# Minibinder variants against a class II aldolase/adducin N-terminal domain-containing protein

Target (from the FCB group, possibly a single domain): MVIQKWTAKMKPMQRPEFIETLKELNHLYRKHGRVVWSRVHNELYGGHVIFMERDFPDIQTLDTDETHSLEPDIFETKVRLLESVVPGSVVVTHYHAVDMA

Starting binder: RRRYRVRAKDPSFEESIQRFLDLIYDQLAEALKEVKKLKPGEELEVVINPDEFEGRPYVLTFKKNDDGSIDVVIKLVLFDGEPKPVVVFTLEPE

Predicted complex (target, then binder):
């Protein structure tokens, strides 16, 4: 299991627009057969940080999924999503899940 | 602003390609100076790290054609495997 984690700092008062645009992006991800963003979390108090994750069975599935990143509808929606975040604040990290069960 | 016109096999992609190039222009500007110096048949590769949602670099390959146009391939850098072409277009001088 591979986990892609996306983190960014949101611009003031942009959370509603960010969430609505993210729902649209997930719709487009489904249209193109991509794994959608889930586990969307805000920082609890006073924070402007948001986290979200996507899970893949393996790295090859992640690689294949990302070949759709420049589809016109996806790309345009990503540009809109990024208007809600502080420039340069996006961090993307990839993890292998450790099975603790 | 525009020194080249984007031309793609699927015209519906041309606008989004142009917006992508605009987004990465600061990283692209120095490379475009070197692209202008290419002789026909010569190639140049550039690694681009856009502030993009997926946090992946792209490799852009530029190849000069005899008529002065430039064939461009955008390749996605894979975690496992060789960079994979995802967008193909041509830059034509205006």
């Amino acid at each position: 299991m591979v986990i892609q984690k996306w983190t960014a700092k949101m611009k003031p008062m942009q959370r509603p627009e960010f969430i609505e645009t993210l729902k649209e992006l997930n719709h487009l991800y489904r249209k193109h057969g991509r794994v959608v963003w889930s586990r969307v979390h805000n920082e609890l108090y006073g924070g402007h940080v948001i986290f979200m994750e996507r899970d893949f069975p393996d790295i090859q599935t992640l690689d294949t999924d990302e070949t759709h990143s420049l589809e016109p509808d996806i790309f345009e929606t990503k540009v809109r999503l990024l208007e809600s975040v502080v420039p340069g604040s996006v961090v993307v990290t990839h993890y292998h899940a450790v099975d603790m069960a | 602003r525009r020194r080249y016109r984007v031309r793609a096999k699927d015209p519906s992609f041309e606008e989004s390609i142009q917006r992508f190039l605009d987004l990465i222009y600061d990283q692209l500007a120095e490379a475009l100076k070197e692209v202008k110096k290419l002789k026909p048949g010569e190639e140049l590769e550039v690694v681009i790290n856009p502030d993009e949602f997926e946090g992946r670099p792209y490799v852009l390959t530029f190849k000069k054609n005899d008529d002065g146009s430039i064939d461009v391939v955008i390749k996605l850098v894979l975690f496992d495997g060789e960079p994979k072409p995802v967008v193909v277009f041509t830059l034509e001088p205006e």

All structures and effects on binding here are a model's predictions, not measurements.

## Glu15 to Arg

Swapping Glu15 to Arg in the binder's first helix is predicted to be neutral. Glu15 has no consistent partner, and Arg only grazes target Glu76. Binder Arg19 gains contact with target Val79, to no evident benefit. The starting binder remains the template, the best design so far and the basis for the next variant.

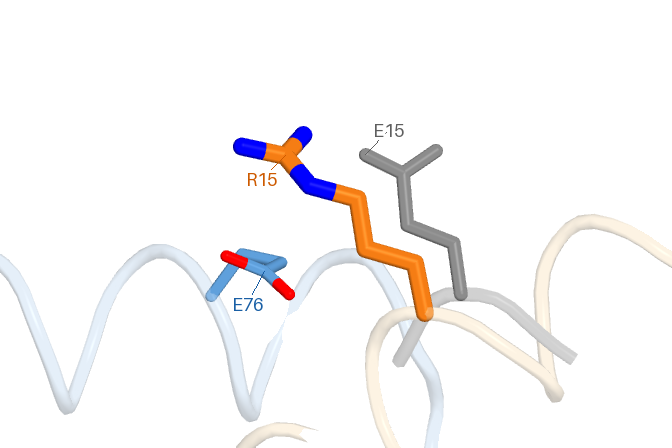
Glu15 to Arg beside target Glu76, with the old side chain gray, the new one orange and target residues blue. Throughout, dashed lines are the polar contacts of just the one model drawn; only those that persist from model to model count as bonds in the text.

## Phe13 to Ala and Glu54 to Asn

This variant ranks higher and becomes the template. Helix residue Phe13 rests against target Pro72, which Ala hardly reaches. In a loop, Glu54 forms a salt bridge with target Lys78 but also lies near the like charge of target Glu66. Neutral Asn gives up the bridge and stays against Glu66. Relief of repulsion may outweigh the lost contacts, though neither swap is tested alone.

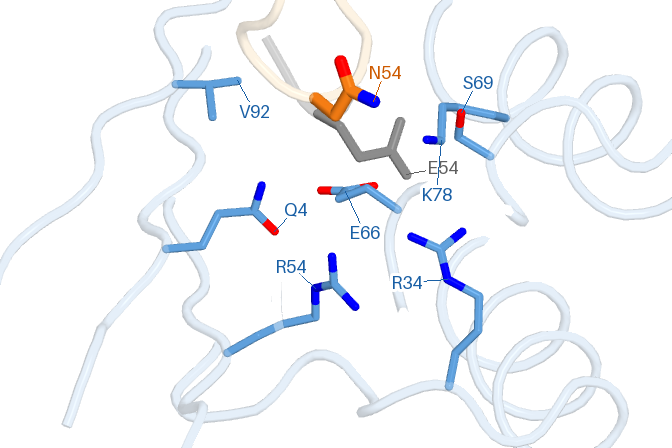
Binder Glu54 to Asn, with target Glu66, Ser69 and Lys78 among the residues drawn.

## Arg19 to Met and Leu78 to Asn

Together these swaps are predicted to be severely damaging. On the helix, Met19 keeps Arg's contacts with target Phe75 and Glu76 and adds Val79, but cannot form the salt bridge to Glu76. Loop residue 78 meets target Asp63 as either Leu or Asn, while binder Lys84 loses target Thr67. The missing charge pair is a plausible cause, but Asn78 may contribute.

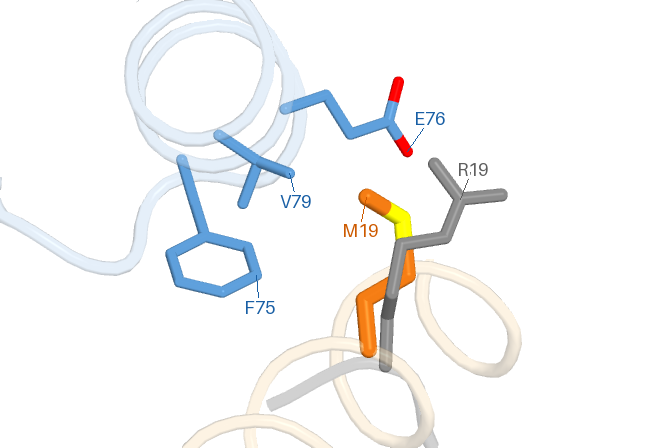
Arg19 to Met near target Phe75, Glu76 and Val79.

## Glu15 to Arg and Val87 to Lys

The pair ranks far lower than the template. Residue 15 has no lasting target contact either way. Val87, on the fifth strand, lies against target Leu70, whereas Lys reaches to target Phe75, which binder Arg19 no longer contacts. Since Arg15 was neutral earlier, the likelier problem is a charged Lys on this hydrophobic patch.

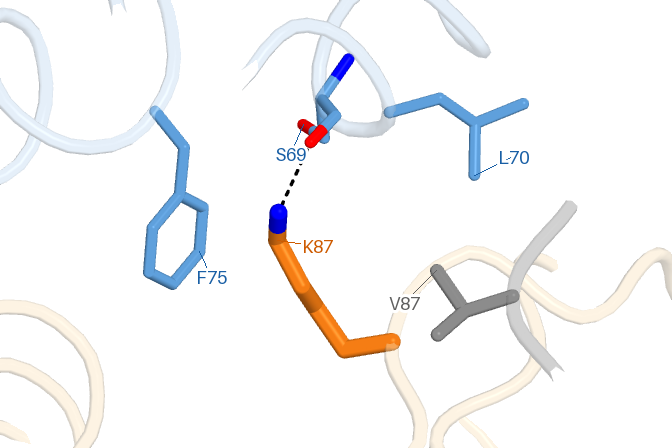
Val87 to Lys with target Ser69, Leu70 and Phe75.

## Glu52 to Leu and Phe79 to Gln

These two loop swaps are expected to reduce affinity sharply. Glu52 contacts target Leu82 and Val90, while Leu meets Phe75, Lys78, Val79 and Leu82. Binder Phe79 covers target Ile59, Leu62 and His94, of which Gln retains only Ile59. The binder also shifts, and its helix loses contacts with target Pro72, Phe75 and Glu76. Either swap could be responsible.

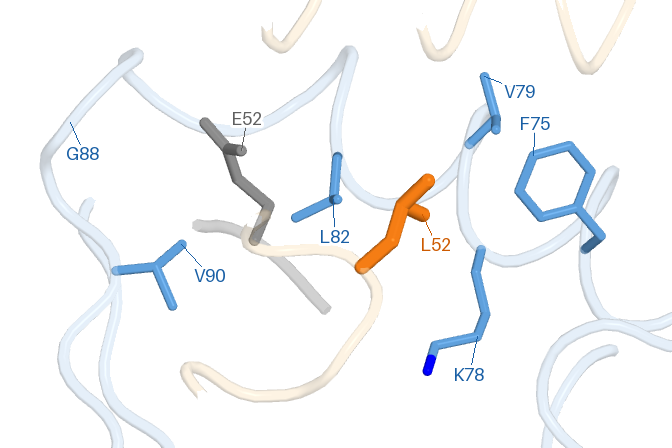
Glu52 to Leu among target Phe75, Lys78, Val79, Leu82, Gly88 and Val90.

## Phe79 to Arg

On its own, Phe79 to Arg is computed to be strongly unfavorable. Like Gln, Arg keeps target Ile59 and the backbone hydrogen bond to target Asp63, but loses Leu62 and His94. Neighboring binder Asp80 also loses its hydrogen bonds to target Gln60 and Asp63. The ring seems to fill a largely nonpolar site and steady the loop.

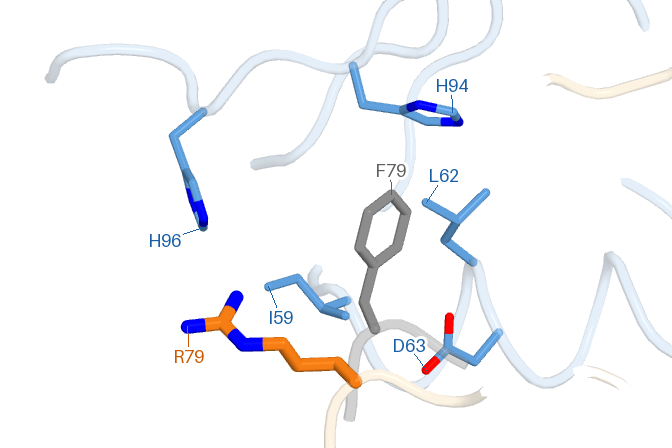
Phe79 to Arg with target Ile59, Leu62, Asp63, His94 and His96.

## Leu76 to Ile

This fourth-strand swap is predicted to be tolerated, and the template stays. Ile sits against target Glu66 and Thr67 as Leu does, consistent with their equal size and similar greasiness. Binder Arg19 slips off target Phe75 without apparent cost.

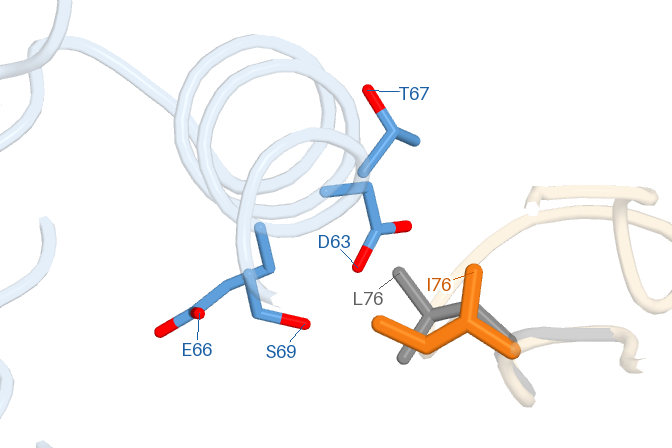
Leu76 to Ile beside target Asp63, Glu66, Thr67 and Ser69.

## Tyr58 to Thr and Leu76 to Val

This variant underperforms badly in silico. Tyr58, on the third strand, hydrogen-bonds to target Ser69 and leans on Leu70, while Thr makes no stable contact. Val76 loses target Thr67 and only brushes Glu66. The binder's helix contacts rearrange too. Both side chains are probably too short to reach well, although their effects cannot be separated.

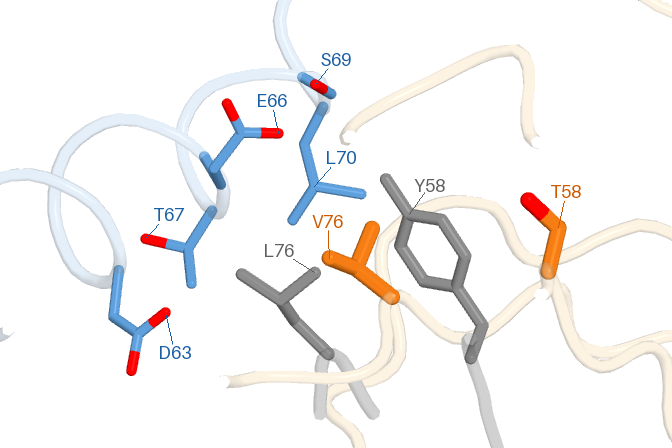
Leu76 to Val and Tyr58 to Thr facing target Asp63, Glu66, Thr67, Ser69 and Leu70.

## Leu76 to Pro

Proline here is predicted to be highly damaging. It loses target Glu66 and scarcely meets Thr67. Binder Tyr58 also loses its hydrogen bond to target Ser69, and binder Ile74 leaves target Leu70. Proline lacks the backbone NH used in strand pairing, so it may distort the sheet as well as shorten the side chain.

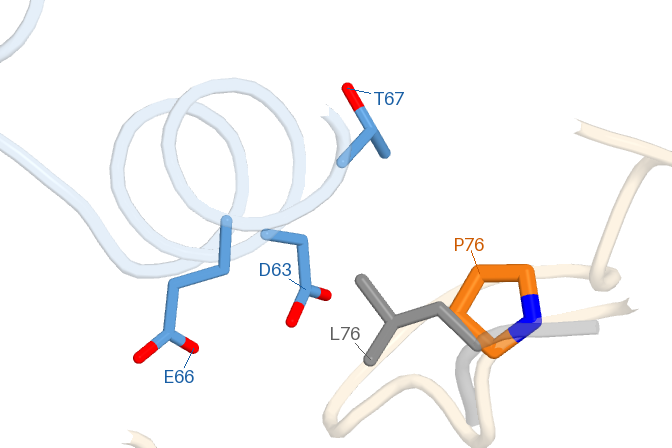
Leu76 to Pro near target Asp63, Glu66 and Thr67.

## Val87 to Arg

Val87 to Arg ranks lower. Arg keeps the contact with target Leu70 and adds a hydrogen bond to its backbone, while binder Arg56 loses its close fit against target Asp63. As with Lys, a long, charged chain seems to suit this spot less well than compact Val.

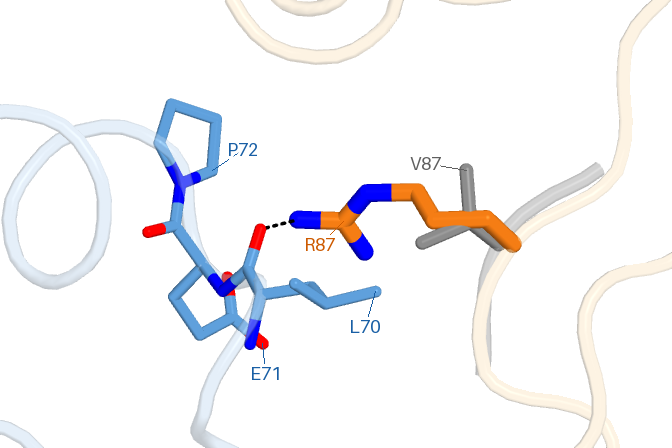
Val87 to Arg beside target Leu70, Glu71 and Pro72.

## Leu23 to Met

This helix swap is expected to enhance affinity and is carried into the template. Leu23 only skims target Phe75, whereas Met settles against the ring, and binder Arg19 gains target Val79. The longer, more flexible side chain probably closes a gap in the hydrophobic contact.

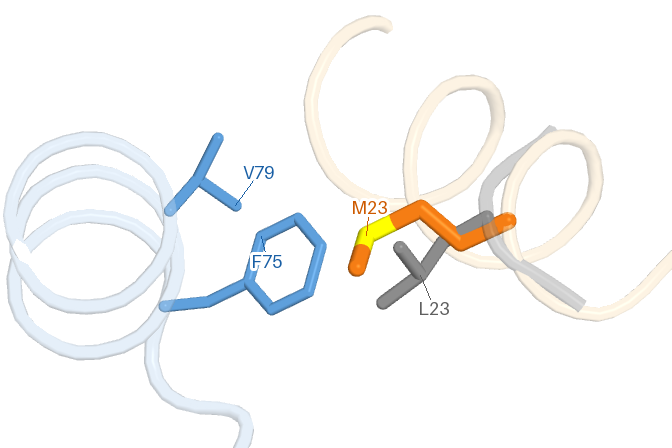
Leu23 to Met with target Phe75 and Val79.

## Ser16 to Ala and Val87 to Arg

The combination underperforms the new template in silico. Helix residue Ser16 touches target Pro72 and hydrogen-bonds to Glu76, but Ala keeps only Pro72. Arg87 again bonds to the backbone of target Leu70. Binder Arg19 and Glu52 also lose contacts with target Glu76 and Gly88, respectively. Arg87 was already unfavorable, so this variant says little about Ala16.

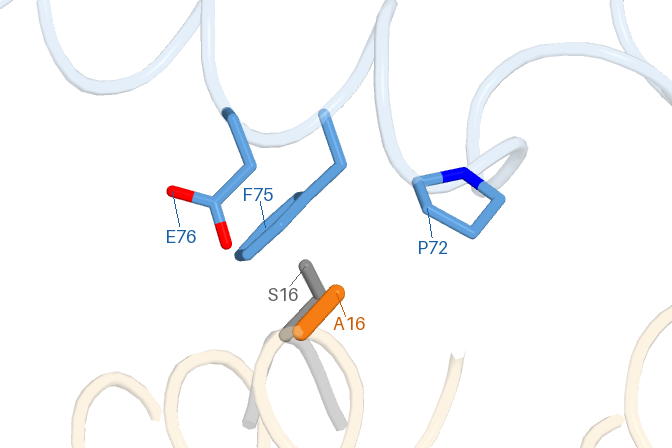
Ser16 to Ala near target Pro72, Phe75 and Glu76.

## Val86 to Ser

On the fifth strand, Val86 to Ser is computed to be unfavorable. Val nestles against target Thr67, and Ser trades that contact for a hydrogen bond to the Thr67 backbone. Binder Arg19 also loses target Val79. The new bond apparently does not repay the lost nonpolar surface.

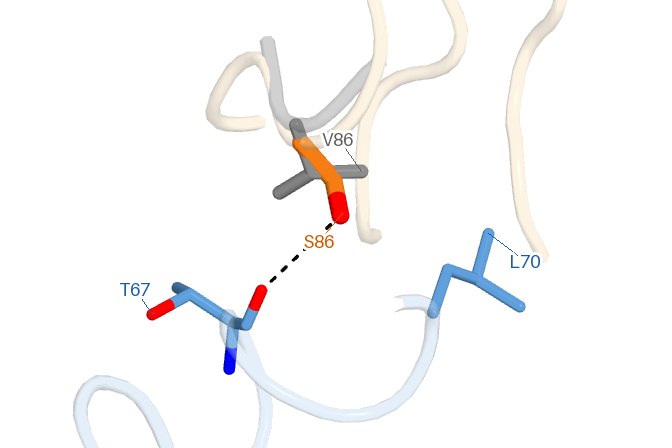
Val86 to Ser beside target Thr67 and Leu70.

## Ser16 to Ala

Alone, Ser16 to Ala is expected to reduce affinity. Ala still meets target Pro72 but loses both its contact and its hydrogen bond with Glu76. With no other contact changing, the hydroxyl's reach toward that acidic residue is the likely difference.

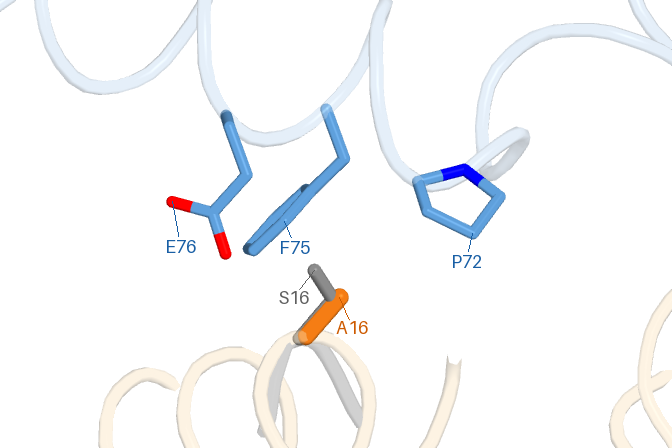
Ser16 to Ala with target Pro72, Phe75 and Glu76.

## Ser12 to Ala and Glu15 to Arg

This variant ranks about level with the template and is not kept. Both helix positions are peripheral: Ala12 newly grazes target Pro72, and residue 15 just brushes target Glu76 either way. Binder Phe53 trades target Leu82 for Ser69 and Leu70. Binder Ser16 loses its hydrogen bond to Glu76, so that bond alone may not explain the preference for Ser.

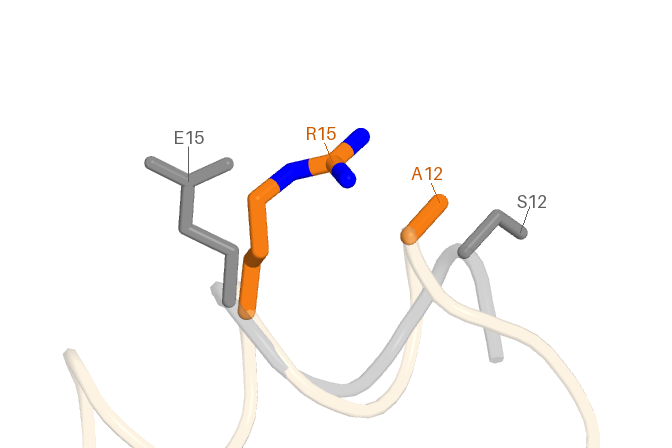
Glu15 to Arg and Ser12 to Ala, with no target residue near enough to draw.

## Phe53 to Leu and Val86 to Ser

These swaps are predicted to be damaging. Loop residue Phe53 spans target Phe75, Lys78 and Leu82, while the smaller Leu lies only against Phe75 and makes a backbone hydrogen bond to Lys78. Ser86 again bonds to the backbone of target Thr67. Because Ser86 ranks lower by itself, the cost of Leu53 is uncertain.

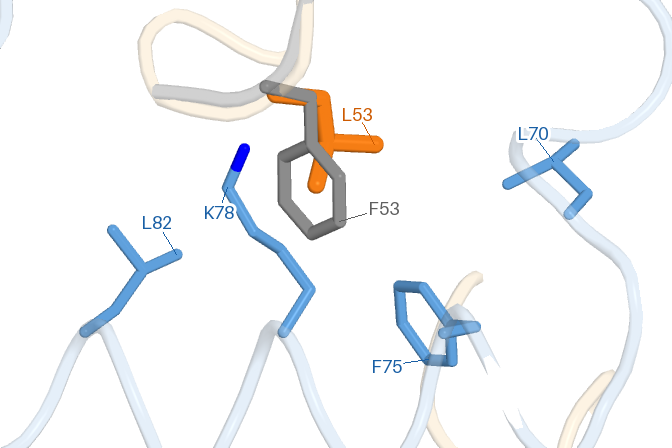
Phe53 to Leu among target Leu70, Phe75, Lys78 and Leu82.

## Leu78 to Phe and Phe79 to Tyr

The double swap ranks lower. In the loop, Phe78 keeps target Asp63 and adds Thr67. Tyr79 keeps the old ring's contacts and adds a hydrogen bond to target His94. Elsewhere, binder Glu52 loses its bond to the backbone of target Gly88. The contacts do not clearly explain the drop.

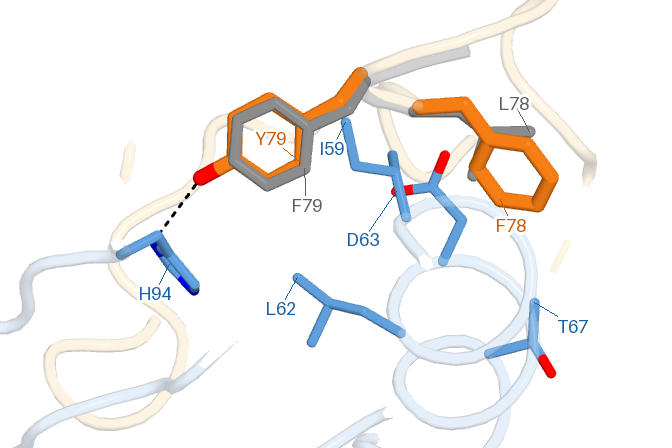
Phe79 to Tyr and Leu78 to Phe with target Ile59, Leu62, Asp63, Thr67 and His94.

## Leu76 to Gln and Phe79 to Glu

This pair is computed to be very unfavorable. The model cannot place the binder reliably, so no new contacts can be read. Both swaps make a hydrophobic contact residue polar, and Glu79 could bring a negative charge near target Asp63. Either might unsettle the interface.

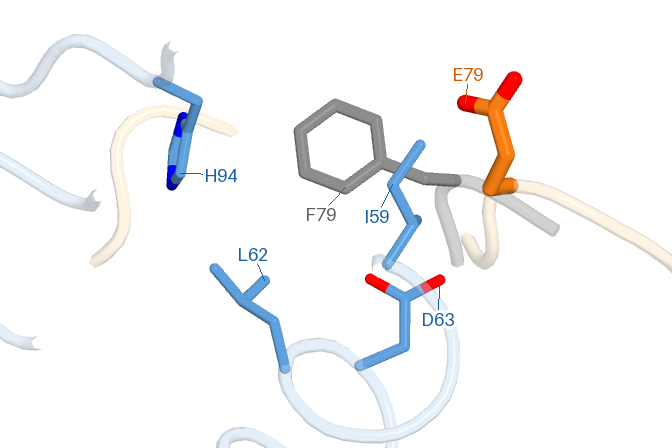
Phe79 to Glu, in an uncertain placement, with target Ile59, Leu62, Asp63 and His94.

## Ala13 to Met

Ala13 to Met underperforms in silico. Met restores the contact with target Pro72 that Phe originally made, but binder Arg19 loses target Val79 and binder Glu52 loses its bond to target Gly88. Bulk at this point on the helix may nudge the binder out of its better seating.

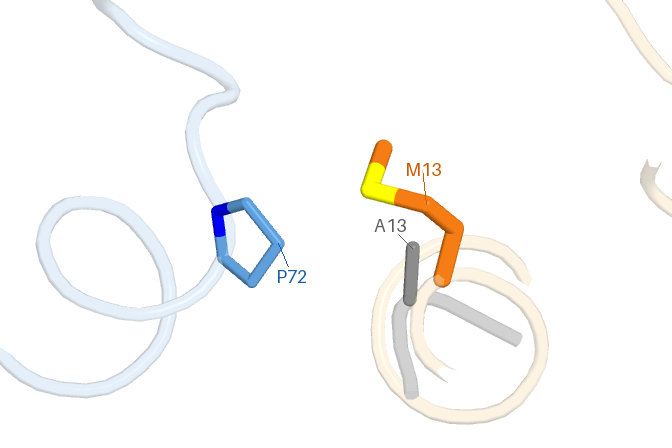
Ala13 to Met beside target Pro72.

## The final design

The best design carries Phe13 to Ala, Leu23 to Met and Glu54 to Asn. It ranks far higher than the starting binder, and its interface is predicted with confidence.

Final binder: RRRYRVRAKDPSAEESIQRFLDMIYDQLAEALKEVKKLKPGEELEVVINPDEFNGRPYVLTFKKNDDGSIDVVIKLVLFDGEPKPVVVFTLEPE

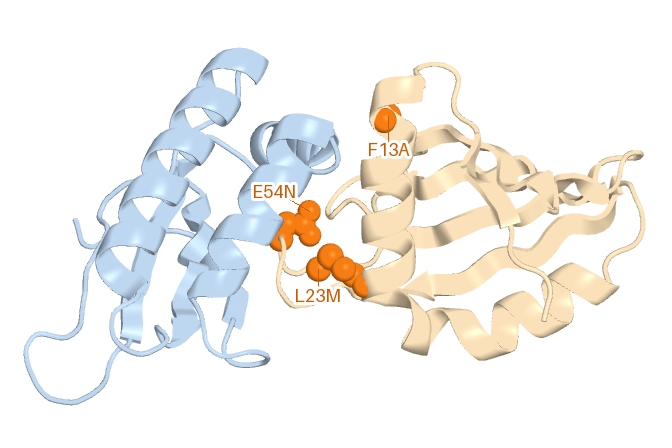
The final complex, with the target pale blue, the binder pale orange and the changed side chains as orange spheres.

## What the target wants

The predictions favor hydrophobic cover for target Leu70 and Phe75, supplied by binder Phe20, Met23, Phe53, Ile74 and Val87. They also favor binder Phe79 against target Ile59, Leu62 and His94. Along target Glu66 and Thr67, binder position 76 suits Leu or Ile, and Val86 is preferred to Ser.

Polar partners surround these patches. Binder Ser16 and Arg19 engage target Glu76, Arg56 pairs with target Asp63, and Asp80 bonds to target Gln60 and Asp63. Binder Tyr58 bonds to target Ser69, and neutral Asn54 to both Ser69 and Glu66. Most of these residues are not tested individually. Binder positions 12 and 15 appear permissive.

The predictions argue against polar or charged side chains at binder positions 79, 86 and 87, proline at 76, Ala at 16, and probably bulk at 13 or an acid at 54. An added hydrogen bond is not expected to help when it costs a well-fitted hydrophobic residue.